Client: The site I care about has a distinctive serine, the one that typically carries the phosphopantetheine arm in acyl carrier proteins. My target is the acyl carrier protein MmaB from Mycobacterium marinum: MADPVRQRILLAVCDVLYIDETDLIDGDATDLRDLGLDSVRFVLLMKRLGVDRESELPSRLAENLSIEGWVSELSQSELESPT

My starting binder is this nanobody: QLQLVETGGGLVKPGGSLRLSCVVSGFTINVFIMAWVRQAPGKELEWVSTIGNITGNTYYEDSVRGRFTISTDNAKNTLYLQMSSLKPEDTAVYYCARSDDLDPADLGALDPWGQGTQVTVSS

Folding the sequences together gives this model.
């Protein structure tokens, strides 16, 4: 089942880190730092994913640097944001 | 409210040392790129050092490499610049800032900024 939030995160992560999904050796729980995540790429990912850097969201994303953690945080945040 | 407060500047003789501190509130530095920038009297802003906090990688302008050390204490949400072997040309106001980039060429990527602390190196 394709989760649109997960798919958006997966595509952004793969593009920014220059990886593909097979590099996720622990699936969505894979620590993205093991795949080359650094501060520049974190900023790029926040921009690509529309994360407000002045919110609590960057700190919450940093608590679990994985697709699984980011799906959890960004799914909740999208539900709480008016359009 | 975003606030970056630099302290630790002062007057020091050539060859001396200072440690600058930048206490940050309103965001958590542990996931961002943080930088030190300086402006000597009558000169343009000059990038000094950058730290990428996700991996801890550090970067330095050529004239300070080996003399200055950037670091953080994430528990105190504080950025540091340890300056050693100070020279008169290091005289400047030193600012801390959050950056979108590790490369010094884009000072426009710095937001927010501190108000600065004066460092004067004079015999």
């Amino acid at each position: 089942m394709a989760d649109p939030v997960r798919q958006r995160i997966l595509l952004a992560v793969c593009d920014v880190l220059y990886i593909d999904e097979t590099d996720l050796i622990d699936g969505d729980a894979t620590d993205l730092r093991d795949l080359g995540l650094d501060s520049v790429r974190f900023v790029l990912l926040m921009k690509r994913l529309g994360v407000d850097r002045e919110s609590e969201l960057p700190s919450r994303l940093a608590e679990n640097l994985s697709i699984e953690g980011w799906v959890s945080e960004l799914s909740q945040s999208e539900l709480e944001s008016p359009t | 409210q975003l606030q970056l407060v630099e302290t630790g500047g002062g007057l020091v003789k050539p060859g001396g040392s200072l440690r600058l501190s930048c206490v940050v509130s309103g965001f958590t530095i542990n996931v961002f790129i943080m930088a030190w920038v300086r402006q000597a009297p009558g000169k343009e802003l000059e990038w000094v050092s950058t730290i990428g906090n996700i991996t801890g990688n550090t970067y330095y302008e050529d004239s300070v490499r080996g003399r200055f050390t950037i670091s953080t204490d994430n528990a105190k949400n504080t950025l540091y610049l340890q300056m050693s072997s100070l020279k008169p040309e290091d005289t400047a106001v030193y600012y801390c800032a959050r950056s979108d980039d590790l490369d010094p060429a884009d000072l426009g990527a710095l937001d927010p900024w501190g108000q600065g602390t004066q460092v004067t190196v004079s015999s």

Consultant: That serine is target S39, numbering sequentially along each chain rather than by an antibody scheme. Every structure here is predicted, and every verdict on binding is computed from those structures, not measured. Each mutant is compared with the baseline, the best design so far.

Client: Say whether V31I, in CDR1, raises binding.

Consultant: It doesn't; it is predicted to lower it. Isoleucine adds a carbon to a branched side chain, but neither the start nor the mutant docks reliably, so contacts cannot explain the drop.

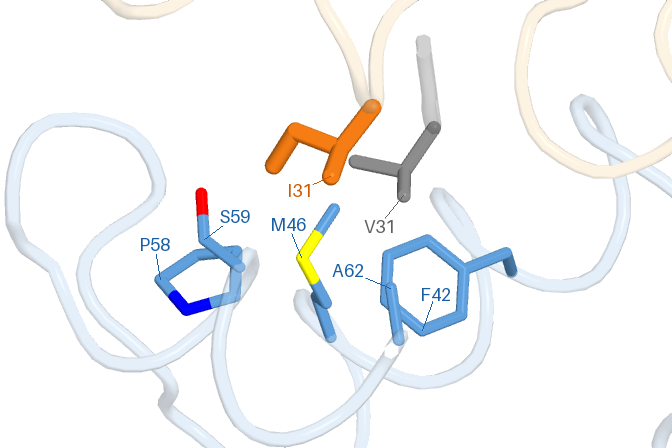
V31I near target F42, P58 and S59, with the old side chain gray, the new one orange and target residues blue. Only one of the repeated predictions is pictured each time, with dashes for its possible hydrogen bonds; the text goes by what most predictions agree on, which may be fewer bonds.

Client: Is V31L worth synthesizing if my goal is higher predicted affinity?

Consultant: No, it is predicted to bind more weakly. The placement is again uncertain, so I can only infer that extra bulk is unwelcome here. V31 stays.

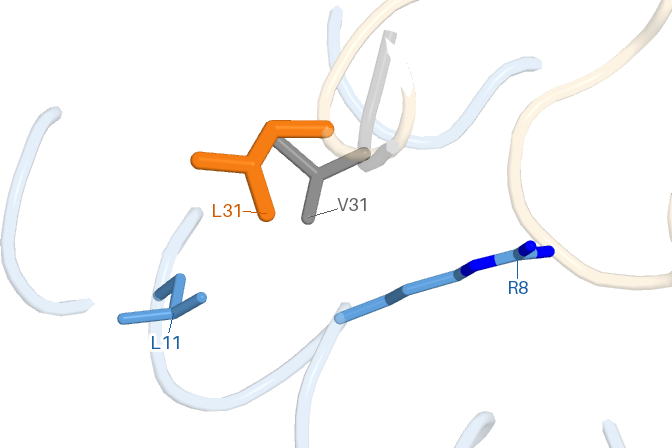
V31L with target R8 and L11, the old binder laid onto the new pose.

Client: Is T28K, also in CDR1, bad news for binding?

Consultant: No, the prediction is good news. The nanobody now settles into a defined position, with K28 against target S59. The long lysine may reach the target more easily than threonine. T28K joins the baseline.

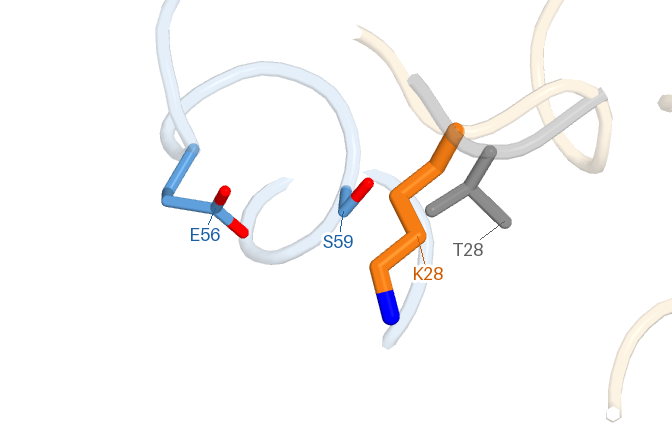
T28K beside target E56 and S59.

Client: Tell me if K28S compromises binding.

Consultant: No, predicted binding is intact. Serine hydrogen-bonds to target S59 where lysine rests against it, apparently an even trade in this setting. The baseline keeps K28.

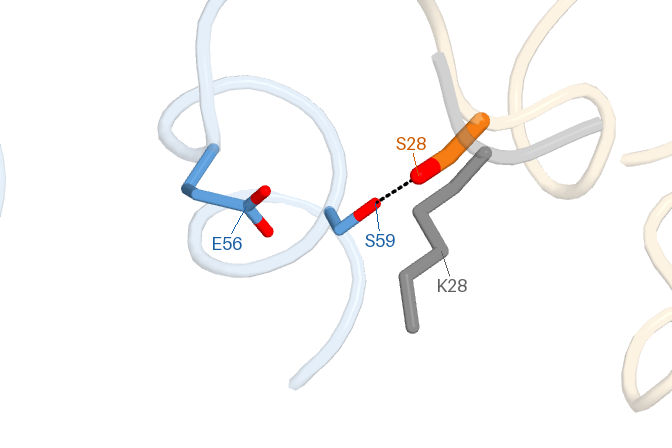
K28S beside target E56 and S59.

Client: Is F32Y deleterious to binding?

Consultant: Yes, it is predicted to be. This CDR1 phenylalanine lies against target R53 and P58, and with tyrosine the complex loses its well-defined arrangement. The added hydroxyl may be too bulky or too polar for that spot.

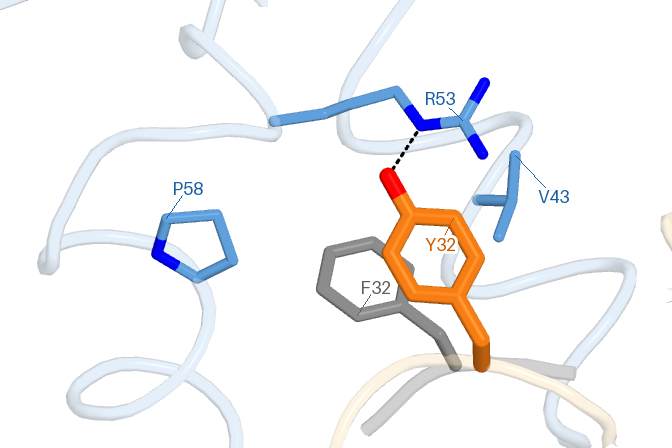
F32Y among target V43, R53 and P58.

Client: Can I order I33L without worrying about losing binding?

Consultant: Yes, binding is expected to hold steady. At this end of CDR1, either isomer sits against target S39 and V40, so moving the branch seems to change little. The baseline is unchanged.

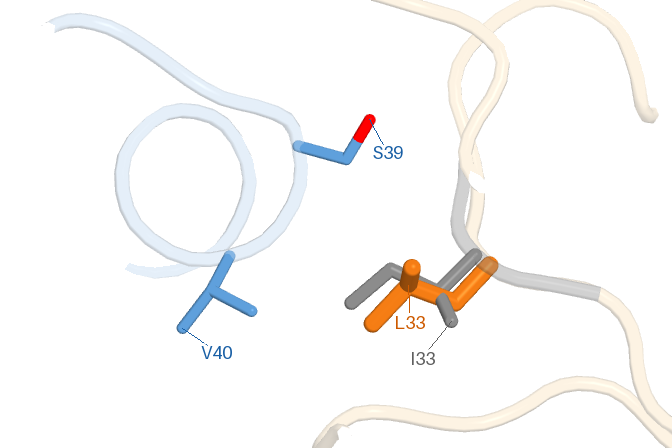
I33L next to target S39 and V40.

Client: Does G52D, in CDR2, raise binding?

Consultant: It does, by a large predicted margin. Glycine only grazes target S39, whereas aspartate presses against it and hydrogen-bonds to both its side chain and its backbone. A carboxylate suits those hydroxyl and amide donors, which presumably outweighs the nearby negative charge of target D38.

CDR1 shifts too. Binder F27 meets target E54, the backbone of binder V31 hydrogen-bonds to target S39, and binder F32 exchanges target P58 for V43. Binder V31 and I33 give up target A62 and V40, respectively. G52D is carried forward.

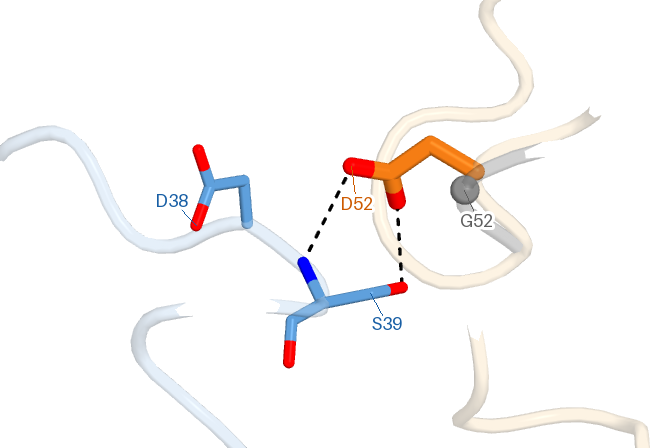
G52D beside target D38 and S39.

Client: On that baseline, is K28S worth synthesizing?

Consultant: No, it is predicted to bind far more weakly. Locally the trade is as before, packing on target S59 exchanged for a hydrogen bond. This time, though, binder I54 loses target L37 and L65. Binder V31 and I33 regain target A62 and V40, and binder D100 forms a salt bridge with target K47, without making up the loss. I infer that lysine helps hold the orientation that seats CDR2, and the baseline keeps it. A substitution that is neutral in one background can be costly in another.

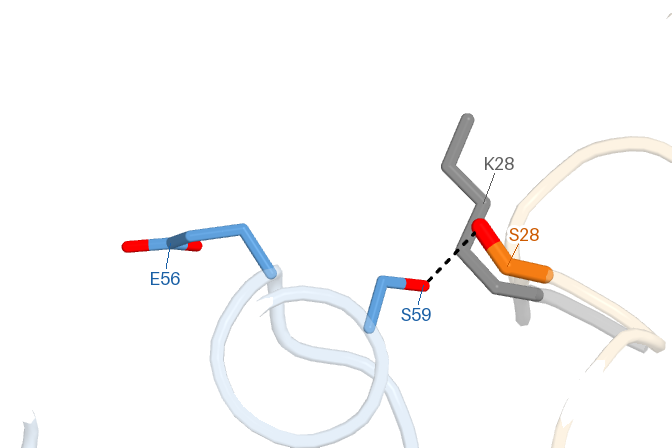
K28S in the D52 background, with target E56 and S59.

Client: Is I33V bad news for binding?

Consultant: No, it is very good news, with a large predicted gain. Isoleucine leans on target S39, while the shorter valine only brushes S39 and V40. Lighter contact alone doesn't explain the gain, though less bulk may let neighboring residues settle around the serine. V33 enters the baseline.

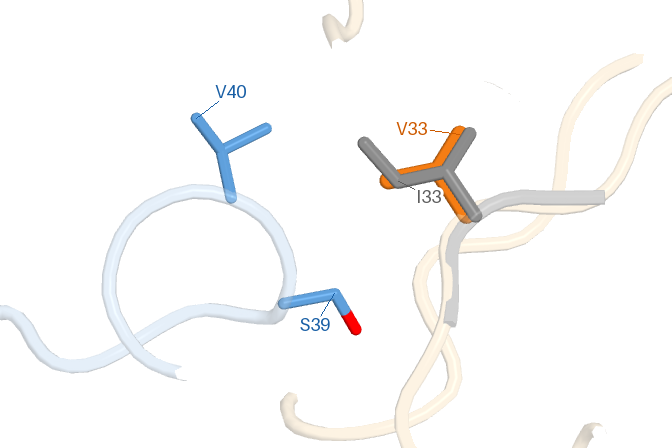
I33V next to target S39 and V40.

Client: Tell me if D100L, in CDR3, compromises binding.

Consultant: Yes, modelled binding is compromised. Aspartate forms a salt bridge with target R53, whereas leucine merely skims target V40 and R53. It seems to surrender a charge pair for very little hydrophobic burial.

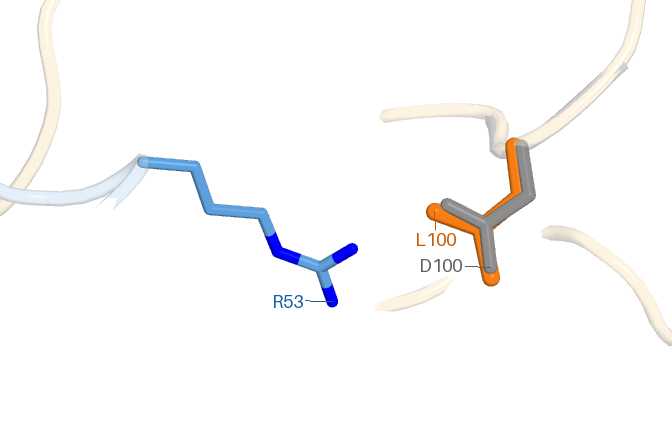
D100L near target R53.

Client: Is I54L, in CDR2, deleterious?

Consultant: Yes, severely so in the prediction. Binder I54 nestles among target R33, L37, D38, S39, F42 and L65, with its backbone hydrogen-bonded to S39. Leucine keeps most of that but loses target R33, and a salt bridge that the current baseline makes between binder K28 and target E56 also goes. This partly hydrophobic patch apparently needs the shape of isoleucine as well as its greasiness.

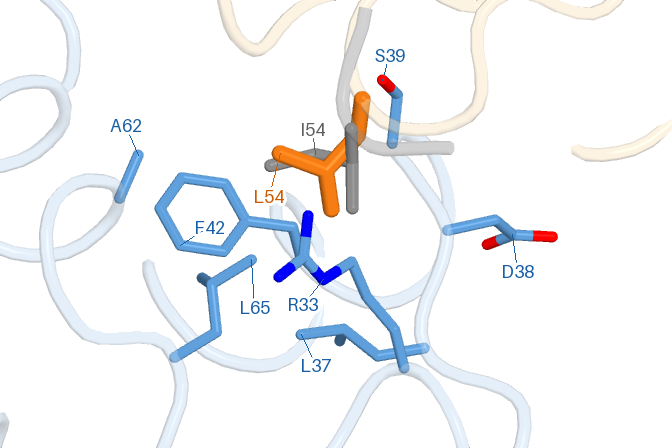
I54L among target R33, L37, D38, S39, F42 and L65.

Client: Can I order D52H without worrying about losing binding?

Consultant: No, binding is expected to drop sharply. Histidine removes the like charge near target D38, but it loses the hydrogen bonds to target S39 and scarcely reaches that residue. This supports the idea that those bonds are worth more than the repulsion costs.

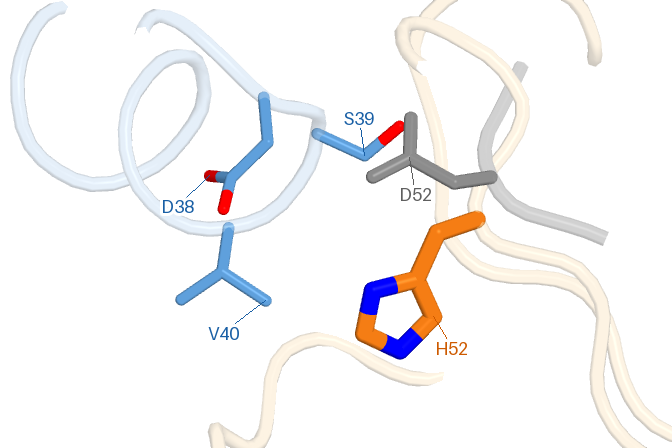
D52H beside target D38, S39 and V40.

Client: Say whether R98K, in CDR3, raises binding.

Consultant: It doesn't; predicted binding falls a long way. Arginine forms a salt bridge with target E54 despite lying close to target R53. Lysine keeps the charge but finds no stable partner. Binder F27 also loses target E54, and binder F32 and D100 both lose target R53. The longer reach and broad guanidinium group of arginine probably organize this whole cluster.

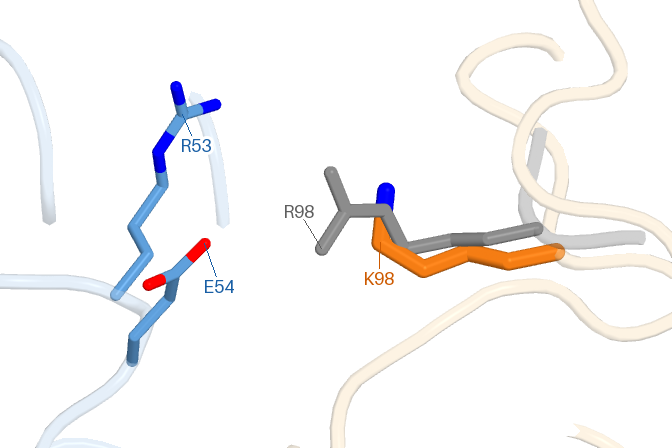
R98K near target R53 and E54.

Client: Is N30D worth synthesizing if I want higher predicted affinity?

Consultant: Probably not; computed binding looks unchanged. Both CDR1 side chains hydrogen-bond to target S59, and aspartate adds some packing there to no clear benefit. The bond seems indifferent to the charge, and N30 stays.

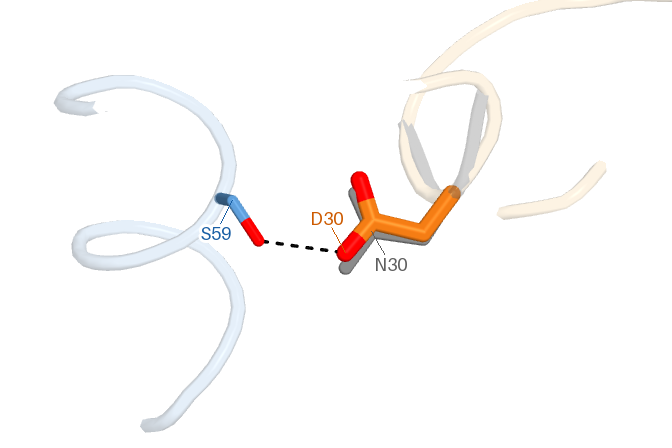
N30D beside target S59.

Client: Is L102F, in CDR3, bad news?

Consultant: Yes, it is bad news for predicted binding. Leucine makes only glancing contact with target D38 and V40. Phenylalanine sits more firmly on V40, but the salt bridge from binder K28 to target E56 disappears. The ring may nudge the nanobody enough to disturb another loop.

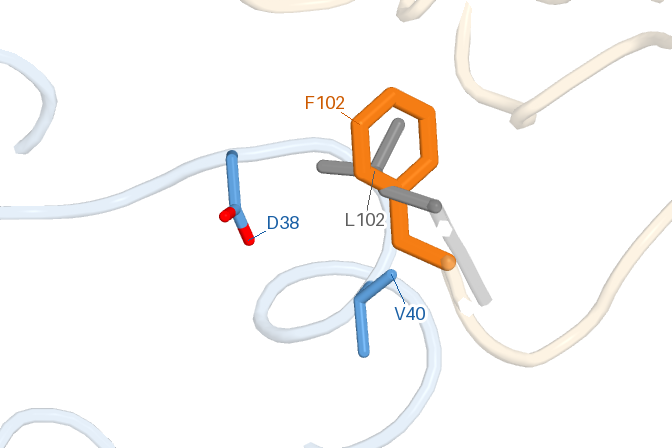
L102F near target D38 and V40.

Client: Tell me if L102I compromises binding.

Consultant: Yes, it is predicted to. Isoleucine still grazes target V40 but no longer reaches D38. Such faint contacts don't really explain the drop, though both replacements suggest that leucine's shape suits the loop.

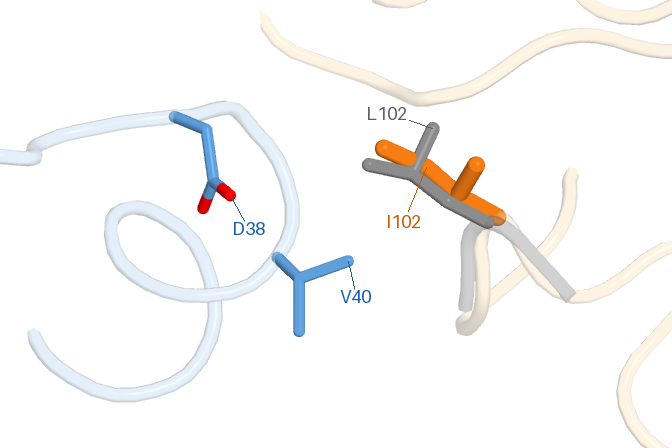
L102I near target D38 and V40.

Client: Which design ranks highest overall?

Consultant: T28K+I33V+G52D, which is predicted to bind far better than the start and has a confidently modelled interface. Its sequence is: QLQLVETGGGLVKPGGSLRLSCVVSGFKINVFVMAWVRQAPGKELEWVSTIDNITGNTYYEDSVRGRFTISTDNAKNTLYLQMSSLKPEDTAVYYCARSDDLDPADLGALDPWGQGTQVTVSS

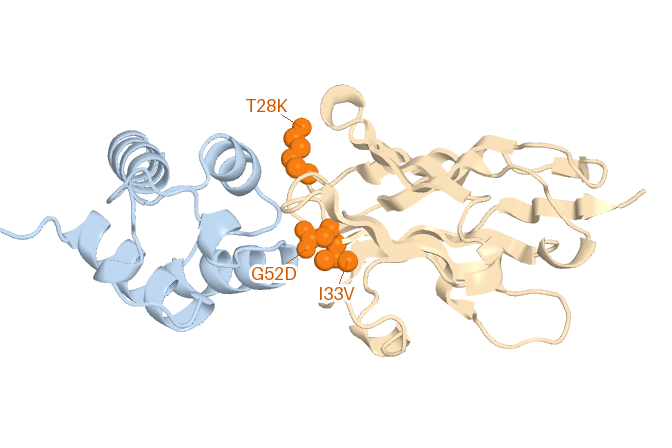
The whole complex, with the target pale blue, the binder pale orange and the T28K+I33V+G52D side chains as orange spheres.

Client: So what does this target want from a binder?

Consultant: The predictions favor surrounding target S39 with hydrogen bonds, from the carboxylate of binder D52 and the backbones of binder V31, N53 and I54. They favor a small valine beside it at binder position 33, and isoleucine at 54 for the patch around target L37, F42 and L65. Binder V31 and F32 add nonpolar packing, the first on target F42 and P58, the second on target V43 and R53.

Around that center they favor matched charges: binder K28 with target E56, binder R98 with target E54, and binder D100 with target R53. Binder position 30 accepts either asparagine or aspartate to hydrogen-bond with target S59.

On the binder, they argue against enlarging V31, adding a hydroxyl to F32, shortening K28 to serine, or giving up the carboxylates of D52 and D100. Even conservative swaps at I54, R98 and L102 lower predicted binding, so side-chain shape appears to matter here alongside charge and hydrophobicity.